Researcher: The target is the 50S ribosomal protein L31e from Thermoprotei, possibly just one domain of it: MSGEIKVWRSKIAPTTRGAIFRAKRWFYATFFSKAPEDKREASKRNWTQLARKLVEETNKEGVSDKGGRVIIYYKDEDGVFTPIRAEVEVYVLEPIKTITVPFTEGSETSENISEVEAEIEEE

The starting binder is a nanobody, numbered sequentially along its chain: QVQLQESGGGLVQPGGSLRLSCAASGDVSIIDDVGWYRQSPGKQRELVATILGDGDTYHVYSVKGRFTISRENAKNAWYLQMNSLKPEDTGVYYCHAQDVFFRESWGQGTQVTVSS

Predicted starting complex, target first:
Amino acid sequence: MSGEIKVWRSKIAPTTRGAIFRAKRWFYATFFSKAPEDKREASKRNWTQLARKLVEETNKEGVSDKGGRVIIYYKDEDGVFTPIRAEVEVYVLEPIKTITVPFTEGSETSENISEVEAEIEEE
Amino acid sequence: QVQLQESGGGLVQPGGSLRLSCAASGDVSIIDDVGWYRQSPGKQRELVATILGDGDTYHVYSVKGRFTISRENAKNAWYLQMNSLKPEDTGVYYCHAQDVFFRESWGQGTQVTVSS
């Protein structure tokens, strides 16, 4: 079986937990959604083992809510996801500044906005 | 294993508002995707809105602009704010979660009735 090692890398996410969920979506798209049933089940078992370790280690380190990136080293063994190891880069993400970019020339929206009247939409 | 419990349903007039809550207990740290589904009388259960573990949201077209899904991490709770309610929104609303291991959990549902 070819031993070529492949690497998948998430973008830096606002939370390490979120980076793990992004890895789950990549795994699903790459090794599960279009695979034959026997390869799909083998890959899912391997993913489950890796995911458990990722969750356990990031919880143990207390970093699940800190910014982070997940990096997975793996082999594609005839369509089966075969992880070797993963790395979690952990970041403290701090805002630097807020730049206000006005769209209208009026000042009413900037001067009279109260938090009770503003709808705050979150991602 | 995760347990889900909905609350906040009730009877409301057209144009009114309700806020549904979904509280999770058990191993909540591994919950990824949470969604609200509804089942109208005589119809199959359908997706209404979902929020992913990374924060992305999706709302079906019929509720977009009227309903907003959200989460509150400190309380392990998810919400569906329902505004401008219409009689066709009547149904039993279910909370659904999928965890990082692809396991699924459902709440028992909460009734929403929109009628004059």
């Amino acid at each position: 079986m070819s031993g070529e090692i492949k690497v998948w890398r998430s973008k830096i996410a606002p939370t390490t937990r979120g980076a793990i969920f992004r890895a789950k979506r990549w795994f699903y798209a790459t090794f599960f959604s279009k695979a034959p049933e026997d390869k799909r089940e083998a890959s899912k078992r391997n993913w489950t083992q890796l995911a458990r370790k990722l969750v356990e280690e990031t919880n143990k380190e207390g970093v699940s809510d800190k910014g982070g990136r997940v990096i997975i080293y793996y082999k594609d063994e005839d369509g089966v996801f075969t992880p070797i190891r993963a790395e979690v880069e952990v970041y403290v993400l701090e805002p630097i500044k807020t730049i206000t970019v006005p769209f209208t020339e009026g000042s009413e929206t900037s001067e009279n906005i109260s938090e009770v009247e503003a709808e705050i939409e979150e991602e | 294993q995760v347990q889900l419990q909905e609350s906040g349903g009730g009877l409301v007039q057209p144009g009114g508002s309700l806020r549904l809550s979904c509280a999770a207990s058990g191993d909540v740290s591994i919950i990824d995707d949470v969604g609200w589904y509804r089942q109208s009388p005589g119809k199959q259960r359908e997706l209404v809105a979902t929020i992913l573990g990374d924060g992305d949201t999706y709302h079906v077209y019929s509720v977009k602009g009227r309903f907003t899904i959200s989460r509150e991490n400190a309380k392990n709770a998810w919400y569906l704010q329902m505004n401008s309610l219409k009689p066709e929104d009547t149904g039993v609303y279910y909370c659904h979660a999928q965890d990082v291991f692809f396991r699924e959990s459902w709440g028992q549902g909460t009734q929403v009735t929109v009628s004059s």

How does it sit?

Modeller: All structures and effects on binding here come from prediction, with none measured in a laboratory. The nanobody lies against target helices rich in basic and aromatic residues. In CDR1, D32 pairs with the target's K24 and R25 and leans on F21, D33 pairs with R25, and I30 touches V55. In CDR2, L52 rests on R25, while D54 pairs with R22 and R25.

In CDR3, Q98 and the D99 backbone hydrogen-bond to the target's K24. V100 meets F21 and K24 and makes a backbone hydrogen bond to W47. F101 covers T48, A51 and R52, and F102 nestles among K24, F27, Y28, K44 and W47.

Researcher: What does Y58N in CDR2 do?

Modeller: It is predicted to bind more tightly and becomes the current lead. Neither tyrosine nor asparagine keeps a steady contact with the target. The binder's D33 gains a salt bridge to the target's K24, so the benefit may be indirect.

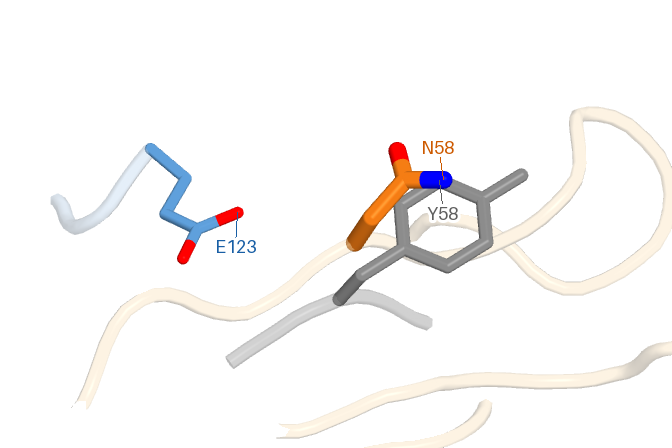
Y58N near target E123, with the old side chain gray, the new one orange and target residues blue. These views use one predicted model apiece and draw its polar contacts as dashes; a bond that most other predictions lack is treated as absent in the text.

Researcher: And L52I/Q98S on top of that?

Modeller: Predicted affinity falls, so both swaps are dropped. Isoleucine still rests on the target's R25, and serine still hydrogen-bonds to K24. The contacts don't explain the loss or show which swap causes it.

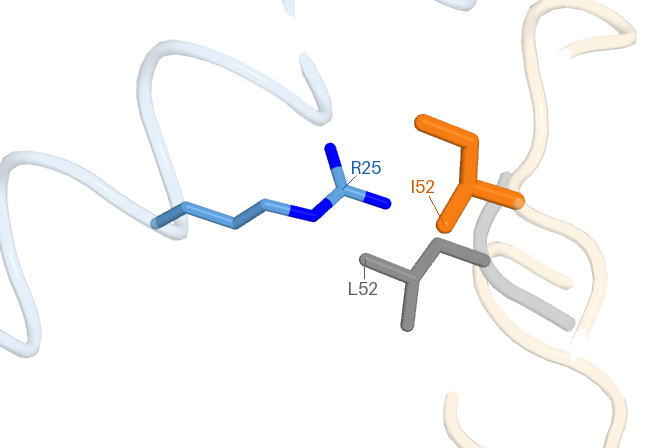
L52I beside target R25.

Researcher: What about S29L/D33P in CDR1?

Modeller: That mutant is computed to be strongly unfavorable, with no reliable placement on the target. S29 only grazes the target's R17 and F21, whereas D33 forms salt bridges to K24 and R25. Proline removes that charge and constrains the backbone, making it the likelier cause, though the swaps aren't separated.

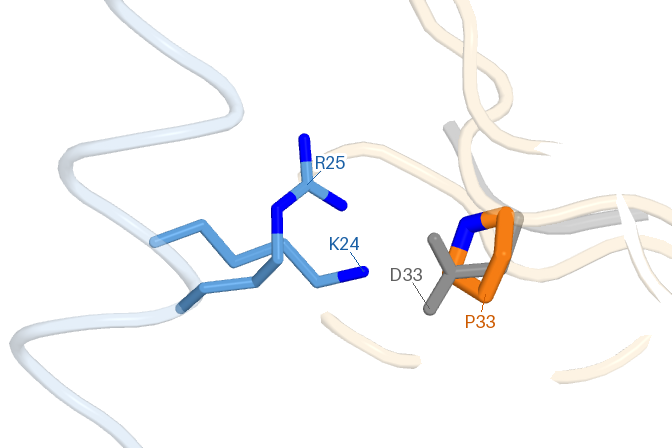
D33P overlaid on the earlier pose, with target K24 and R25.

Researcher: How does Q98E in CDR3 fare?

Modeller: Predicted affinity is essentially unchanged, and the lead keeps glutamine. The hydrogen bond to the target's K24 becomes a salt bridge. That lysine already pairs with the binder's D32 and D33, so another acid may add little.

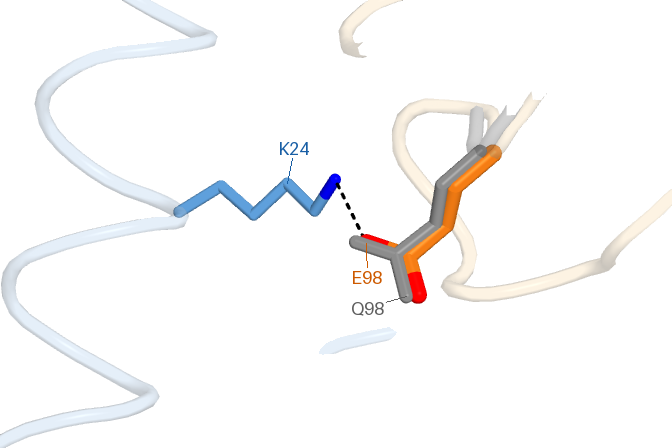
Q98E beside target K24.

Researcher: And Q98S/F102H?

Modeller: Predicted affinity falls steeply, and no dependable pose emerges. In the current lead, Q98 bonds to the target's K24, and F102 lies against K24, F27, Y28 and W47. Polar histidine probably suits that largely aromatic patch poorly, although Q98S also appears in an earlier weakened mutant and may contribute.

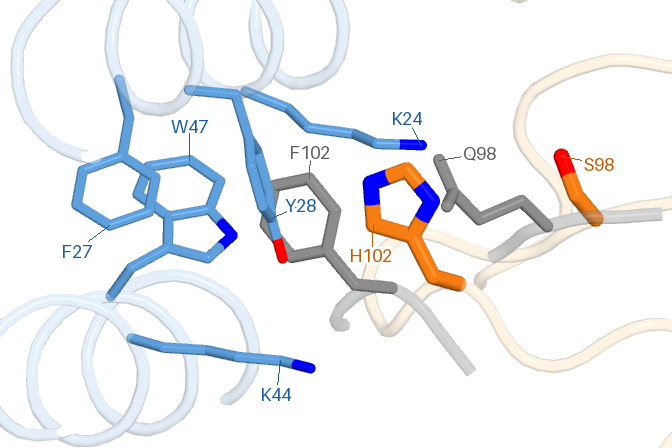
F102H and Q98S with target K24, F27, Y28, K44 and W47.

Researcher: What happens with V100Q?

Modeller: It is predicted to bind far more weakly, and its position on the target becomes uncertain. Valine sits against the target's F21 while its backbone bonds to W47. Since this swap comes alone, I infer that the site prefers a compact, nonpolar side chain to a long, polar one.

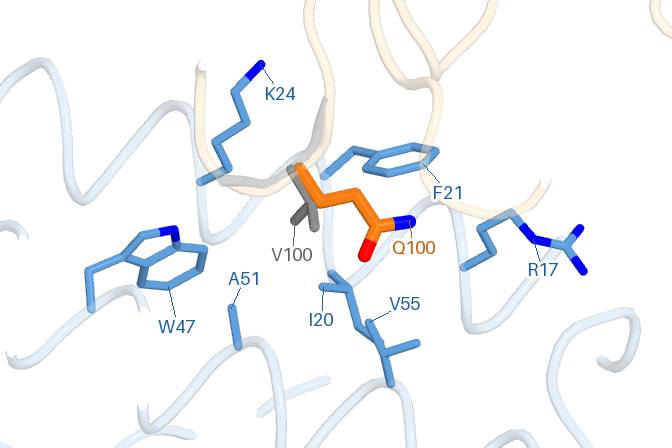
V100Q overlaid on the earlier pose, with target F21, K24, W47 and their neighbors.

Researcher: And F101V?

Modeller: The swap is computed to be unfavorable. Phenylalanine spans the target's T48, A51 and R52, but valine reaches only T48. The nanobody shifts: its D27 pairs with R52, and its L52 and D54 meet F21, while D32, D33 and L52 lose their hold on R25. The ring seems to help keep the whole binder in register.

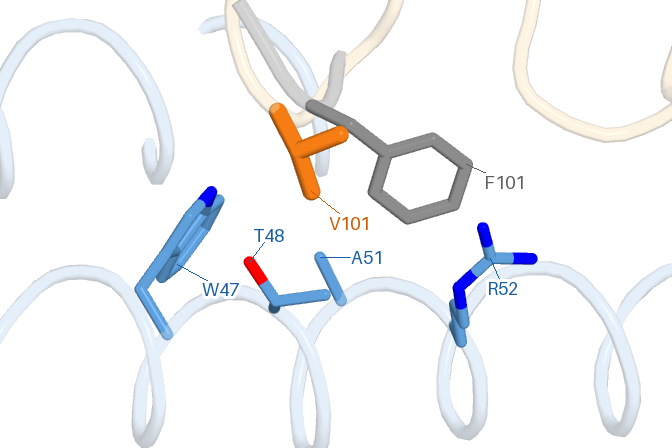
F101V with target W47, T48, A51 and R52.

Researcher: What does G53F/V100P give?

Modeller: Predicted affinity falls. G53 in CDR2 merely brushes the target's F21 and R25, whereas phenylalanine lies on R17, G18 and F21. Proline keeps the backbone bond to W47 but loses valine's contact with F21. The pose moves, bringing the binder's I30 and D32 to R17 and L52 to F21, while D32, D33 and L52 again release R25. The new contacts apparently don't repay those losses.

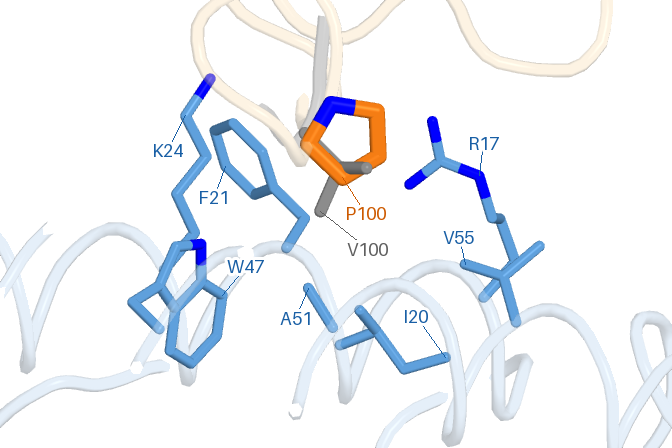
V100P with target F21, K24, W47 and their neighbors.

Researcher: How about T57I/F101W?

Modeller: This pair is computed to be highly unfavorable, leaving no trustworthy pose. T57 in CDR2 hardly reaches the target's E123, while F101 covers T48, A51 and R52. Tryptophan may be too bulky there, though T57I can't be excluded.

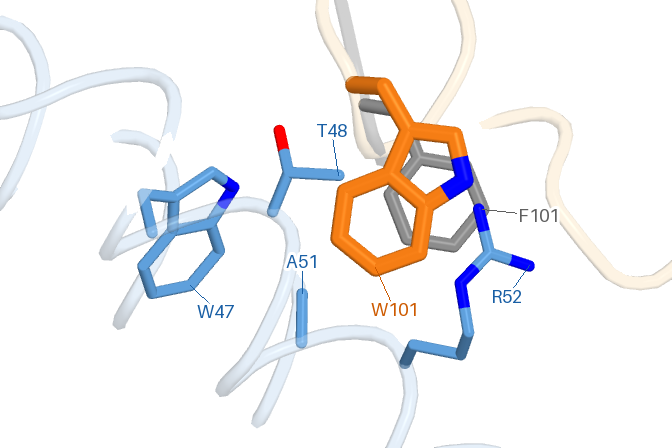
F101W overlaid on the earlier pose, with target W47, T48, A51 and R52.

Researcher: And D32T/D99N?

Modeller: Predicted affinity falls sharply, and the binder can't be placed with confidence. D32 touches the target's F21 and pairs with K24 and R25, and D99 bonds to K24 through its backbone. Removing both acids without adding another may weaken attraction to this basic helix.

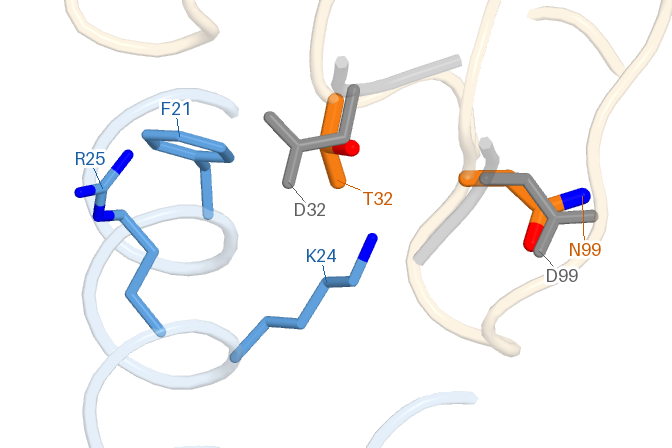
D32T and D99N with target F21, K24 and R25.

Researcher: What about I31V/F101Y?

Modeller: Predicted affinity rises, and both swaps join the current lead. Valine, like isoleucine, just skims the target's F21. Tyrosine preserves the ring's coverage of T48, A51 and R52, while the binder's D99 loses its backbone bond to K24. The contacts don't account for the gain, and neither swap can be credited alone.

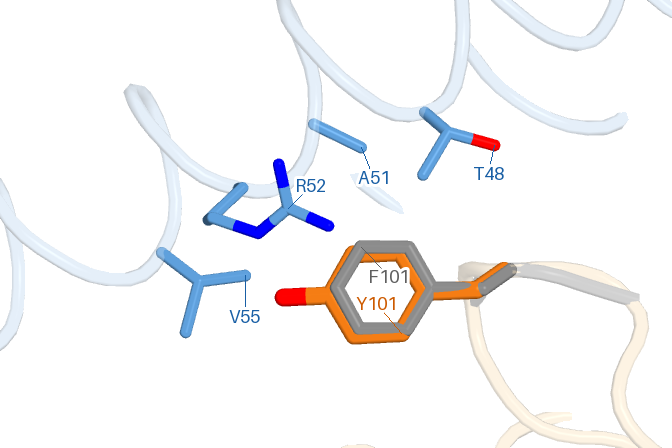
F101Y with target T48, A51, R52 and V55.

Researcher: How does S29D/L52P compare?

Modeller: Predicted affinity holds about level, so the lead stands. Aspartate gains a salt bridge and a backbone bond to the target's R17, which serine only grazes, and the binder's D99 regains its bond to K24. Proline, however, gives up most of leucine's contact with R25. These effects may cancel.

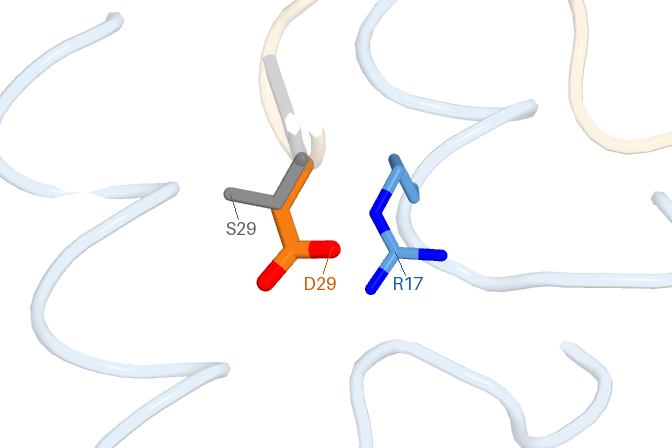
S29D beside target R17.

Researcher: And S29N/D32L?

Modeller: It is predicted to bind much more weakly, with no clear docking position. S29 is peripheral, but leucine in place of D32 can neither pair with nor hydrogen-bond to the target's K24 and R25 through its side chain. That is the more plausible cause.

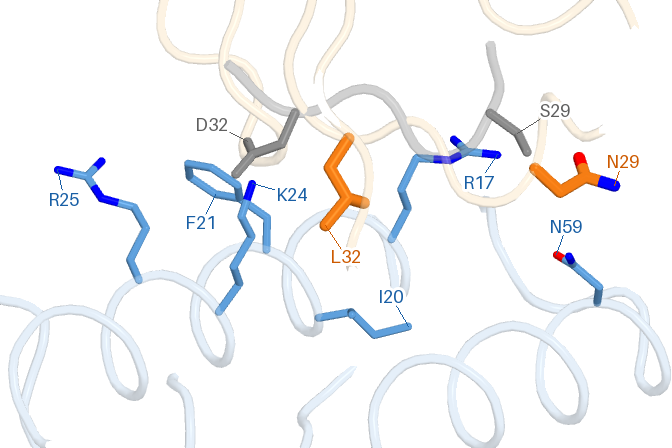
D32L and S29N with target R17, I20, F21, K24, R25 and N59.

Researcher: What does D32I/L52M do?

Modeller: Again predicted affinity falls a long way, and the pose is unresolved. Isoleucine removes the salt bridges to the target's K24 and R25, while methionine replaces the leucine resting on R25. Together with the previous mutant, this suggests that a greasy side chain is a poor fit at binder position 32.

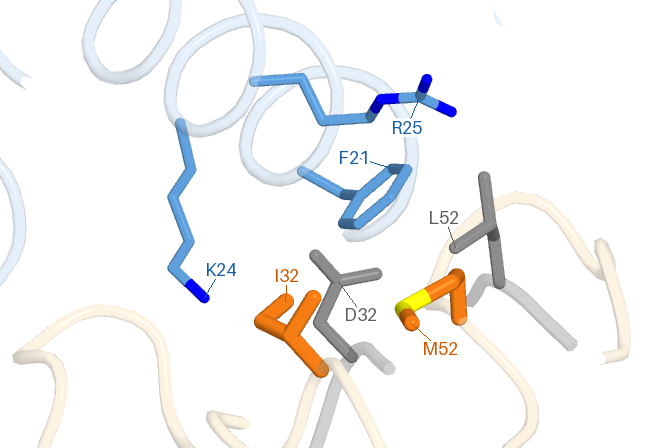
D32I and L52M with target F21, K24 and R25.

Researcher: And S29A/D54N?

Modeller: That is computed to be unfavorable. Alanine grazes the target's R17 and F21 just as serine does. D54 by now only skirts R22 and R25, asparagine skirts R25 and E123, and the binder's V100 gains contact with K24. Direct contacts explain little, though losing a negative charge near arginines could matter.

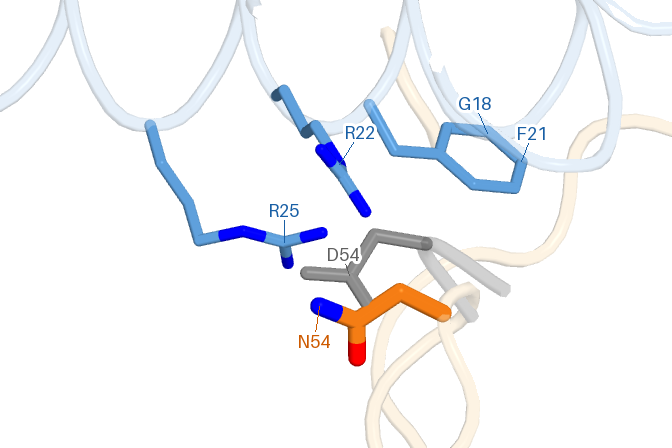
D54N with target G18, F21, R22 and R25.

Researcher: How does L52V/Y101S fare?

Modeller: Predicted affinity falls heavily. Serine touches only the target's T48, giving up A51 and R52, and binder residue 52 moves from R25 to F21. In the shifted pose, the binder's D32 and D33 lose R25, V100 loses F21, and R71 approaches the like-charged R17. New contacts from binder D27 to R52 and D33 to F21 don't appear to compensate. The resemblance to F101V points to the missing ring.

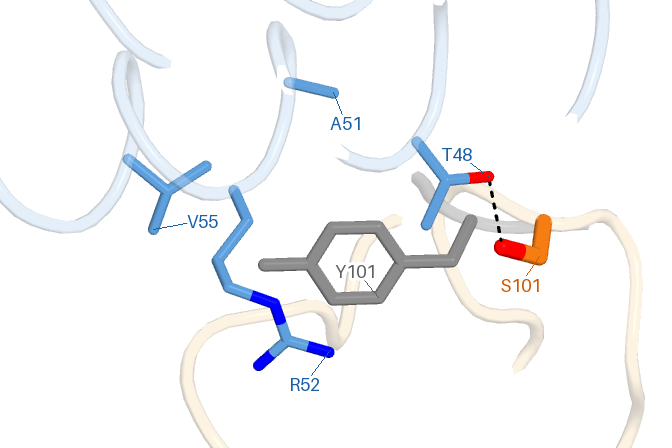
Y101S with target T48, A51, R52 and V55.

Researcher: What about V31D/Y101N?

Modeller: The mutant is predicted to bind far more weakly and has no convincing pose. Aspartate puts a charge where valine skims the target's F21, and asparagine removes the ring covering T48, A51 and R52. Either could hurt, but the result fits the pattern for smaller residues at position 101.

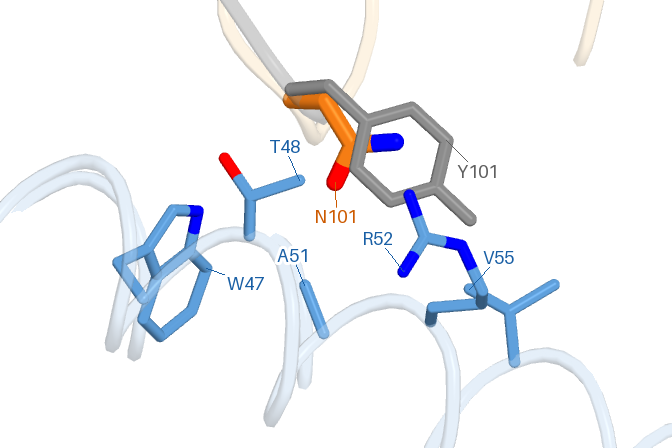
Y101N overlaid on the earlier pose, with target W47, T48, A51, R52 and V55.

Researcher: And D32S/G53D?

Modeller: This pair is computed to be favorable and enters the current lead. Serine gives up the salt bridges but still touches the target's F21, hydrogen-bonds to K24 and makes a backbone bond to R25. D53 lies against F21 and pairs with R25, both of which glycine only brushes. The acid has effectively moved from CDR1 to CDR2, which may be why this replacement of D32 is tolerated when the others aren't.

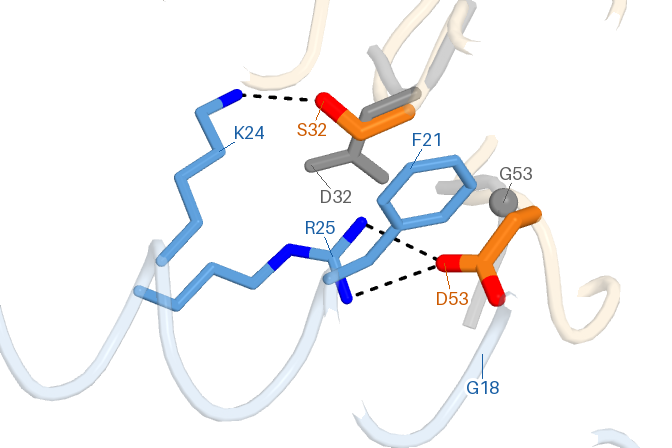
D32S and G53D with target G18, F21, K24 and R25.

Researcher: What does S29Q/F102L give?

Modeller: It is predicted to bind more tightly, and both swaps are kept. Glutamine loses the backbone bond that S29 has by now formed with the target's R17, and only grazes R17 and F21. Leucine keeps K24, F27 and Y28, leaves W47, and reaches the target's F32 and K44. The patch thus seems to accept a nonpolar side chain without a ring, though the gain belongs to the pair.

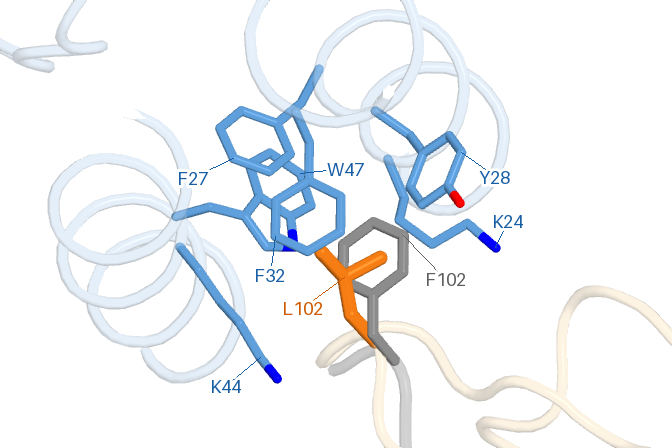
F102L with target K24, F27, Y28, F32, K44 and W47.

Researcher: Which design is best overall?

Modeller: The one carrying S29Q/I31V/D32S/G53D/Y58N/F101Y/F102L, which is predicted to bind far more tightly than the start, with a confidently modelled interface: QVQLQESGGGLVQPGGSLRLSCAASGDVQIVSDVGWYRQSPGKQRELVATILDDGDTNHVYSVKGRFTISRENAKNAWYLQMNSLKPEDTGVYYCHAQDVYLRESWGQGTQVTVSS

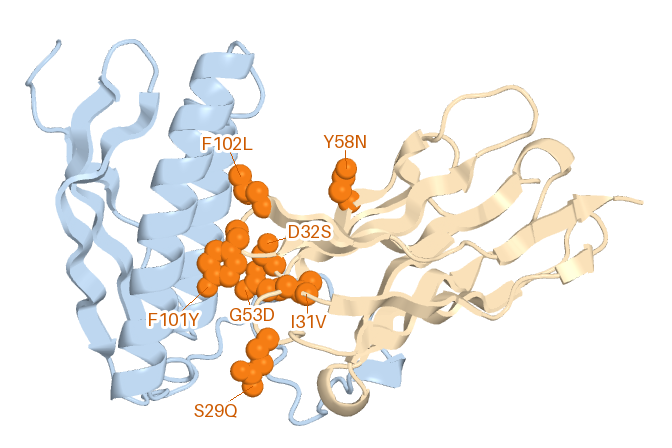
The final complex, with the target pale blue, the binder pale orange and side chains that differ from the start as orange spheres.

Researcher: So what does this target want from a binder?

Modeller: The predictions favor acidic and polar partners for the target's K24 and R25. Binder D33 pairs with both, D53 pairs with R25, and the small S32 hydrogen-bonds to both. Q98 also bonds to K24, and L52 rests on R25. In CDR3, they favor compact valine at 100 against the target's F21, tyrosine or phenylalanine at 101 across T48, A51 and R52, and leucine or phenylalanine at 102 against F27 and Y28.

They disfavor glutamine at 100, smaller residues at 101, and shifts that pull the binder off R25. On evidence from paired swaps only, they also argue against proline at 33 or 100, greasy residues at 32, tryptophan at 101, histidine at 102, and removing acids without replacing them. An added salt bridge, as with Q98E, doesn't necessarily raise predicted affinity.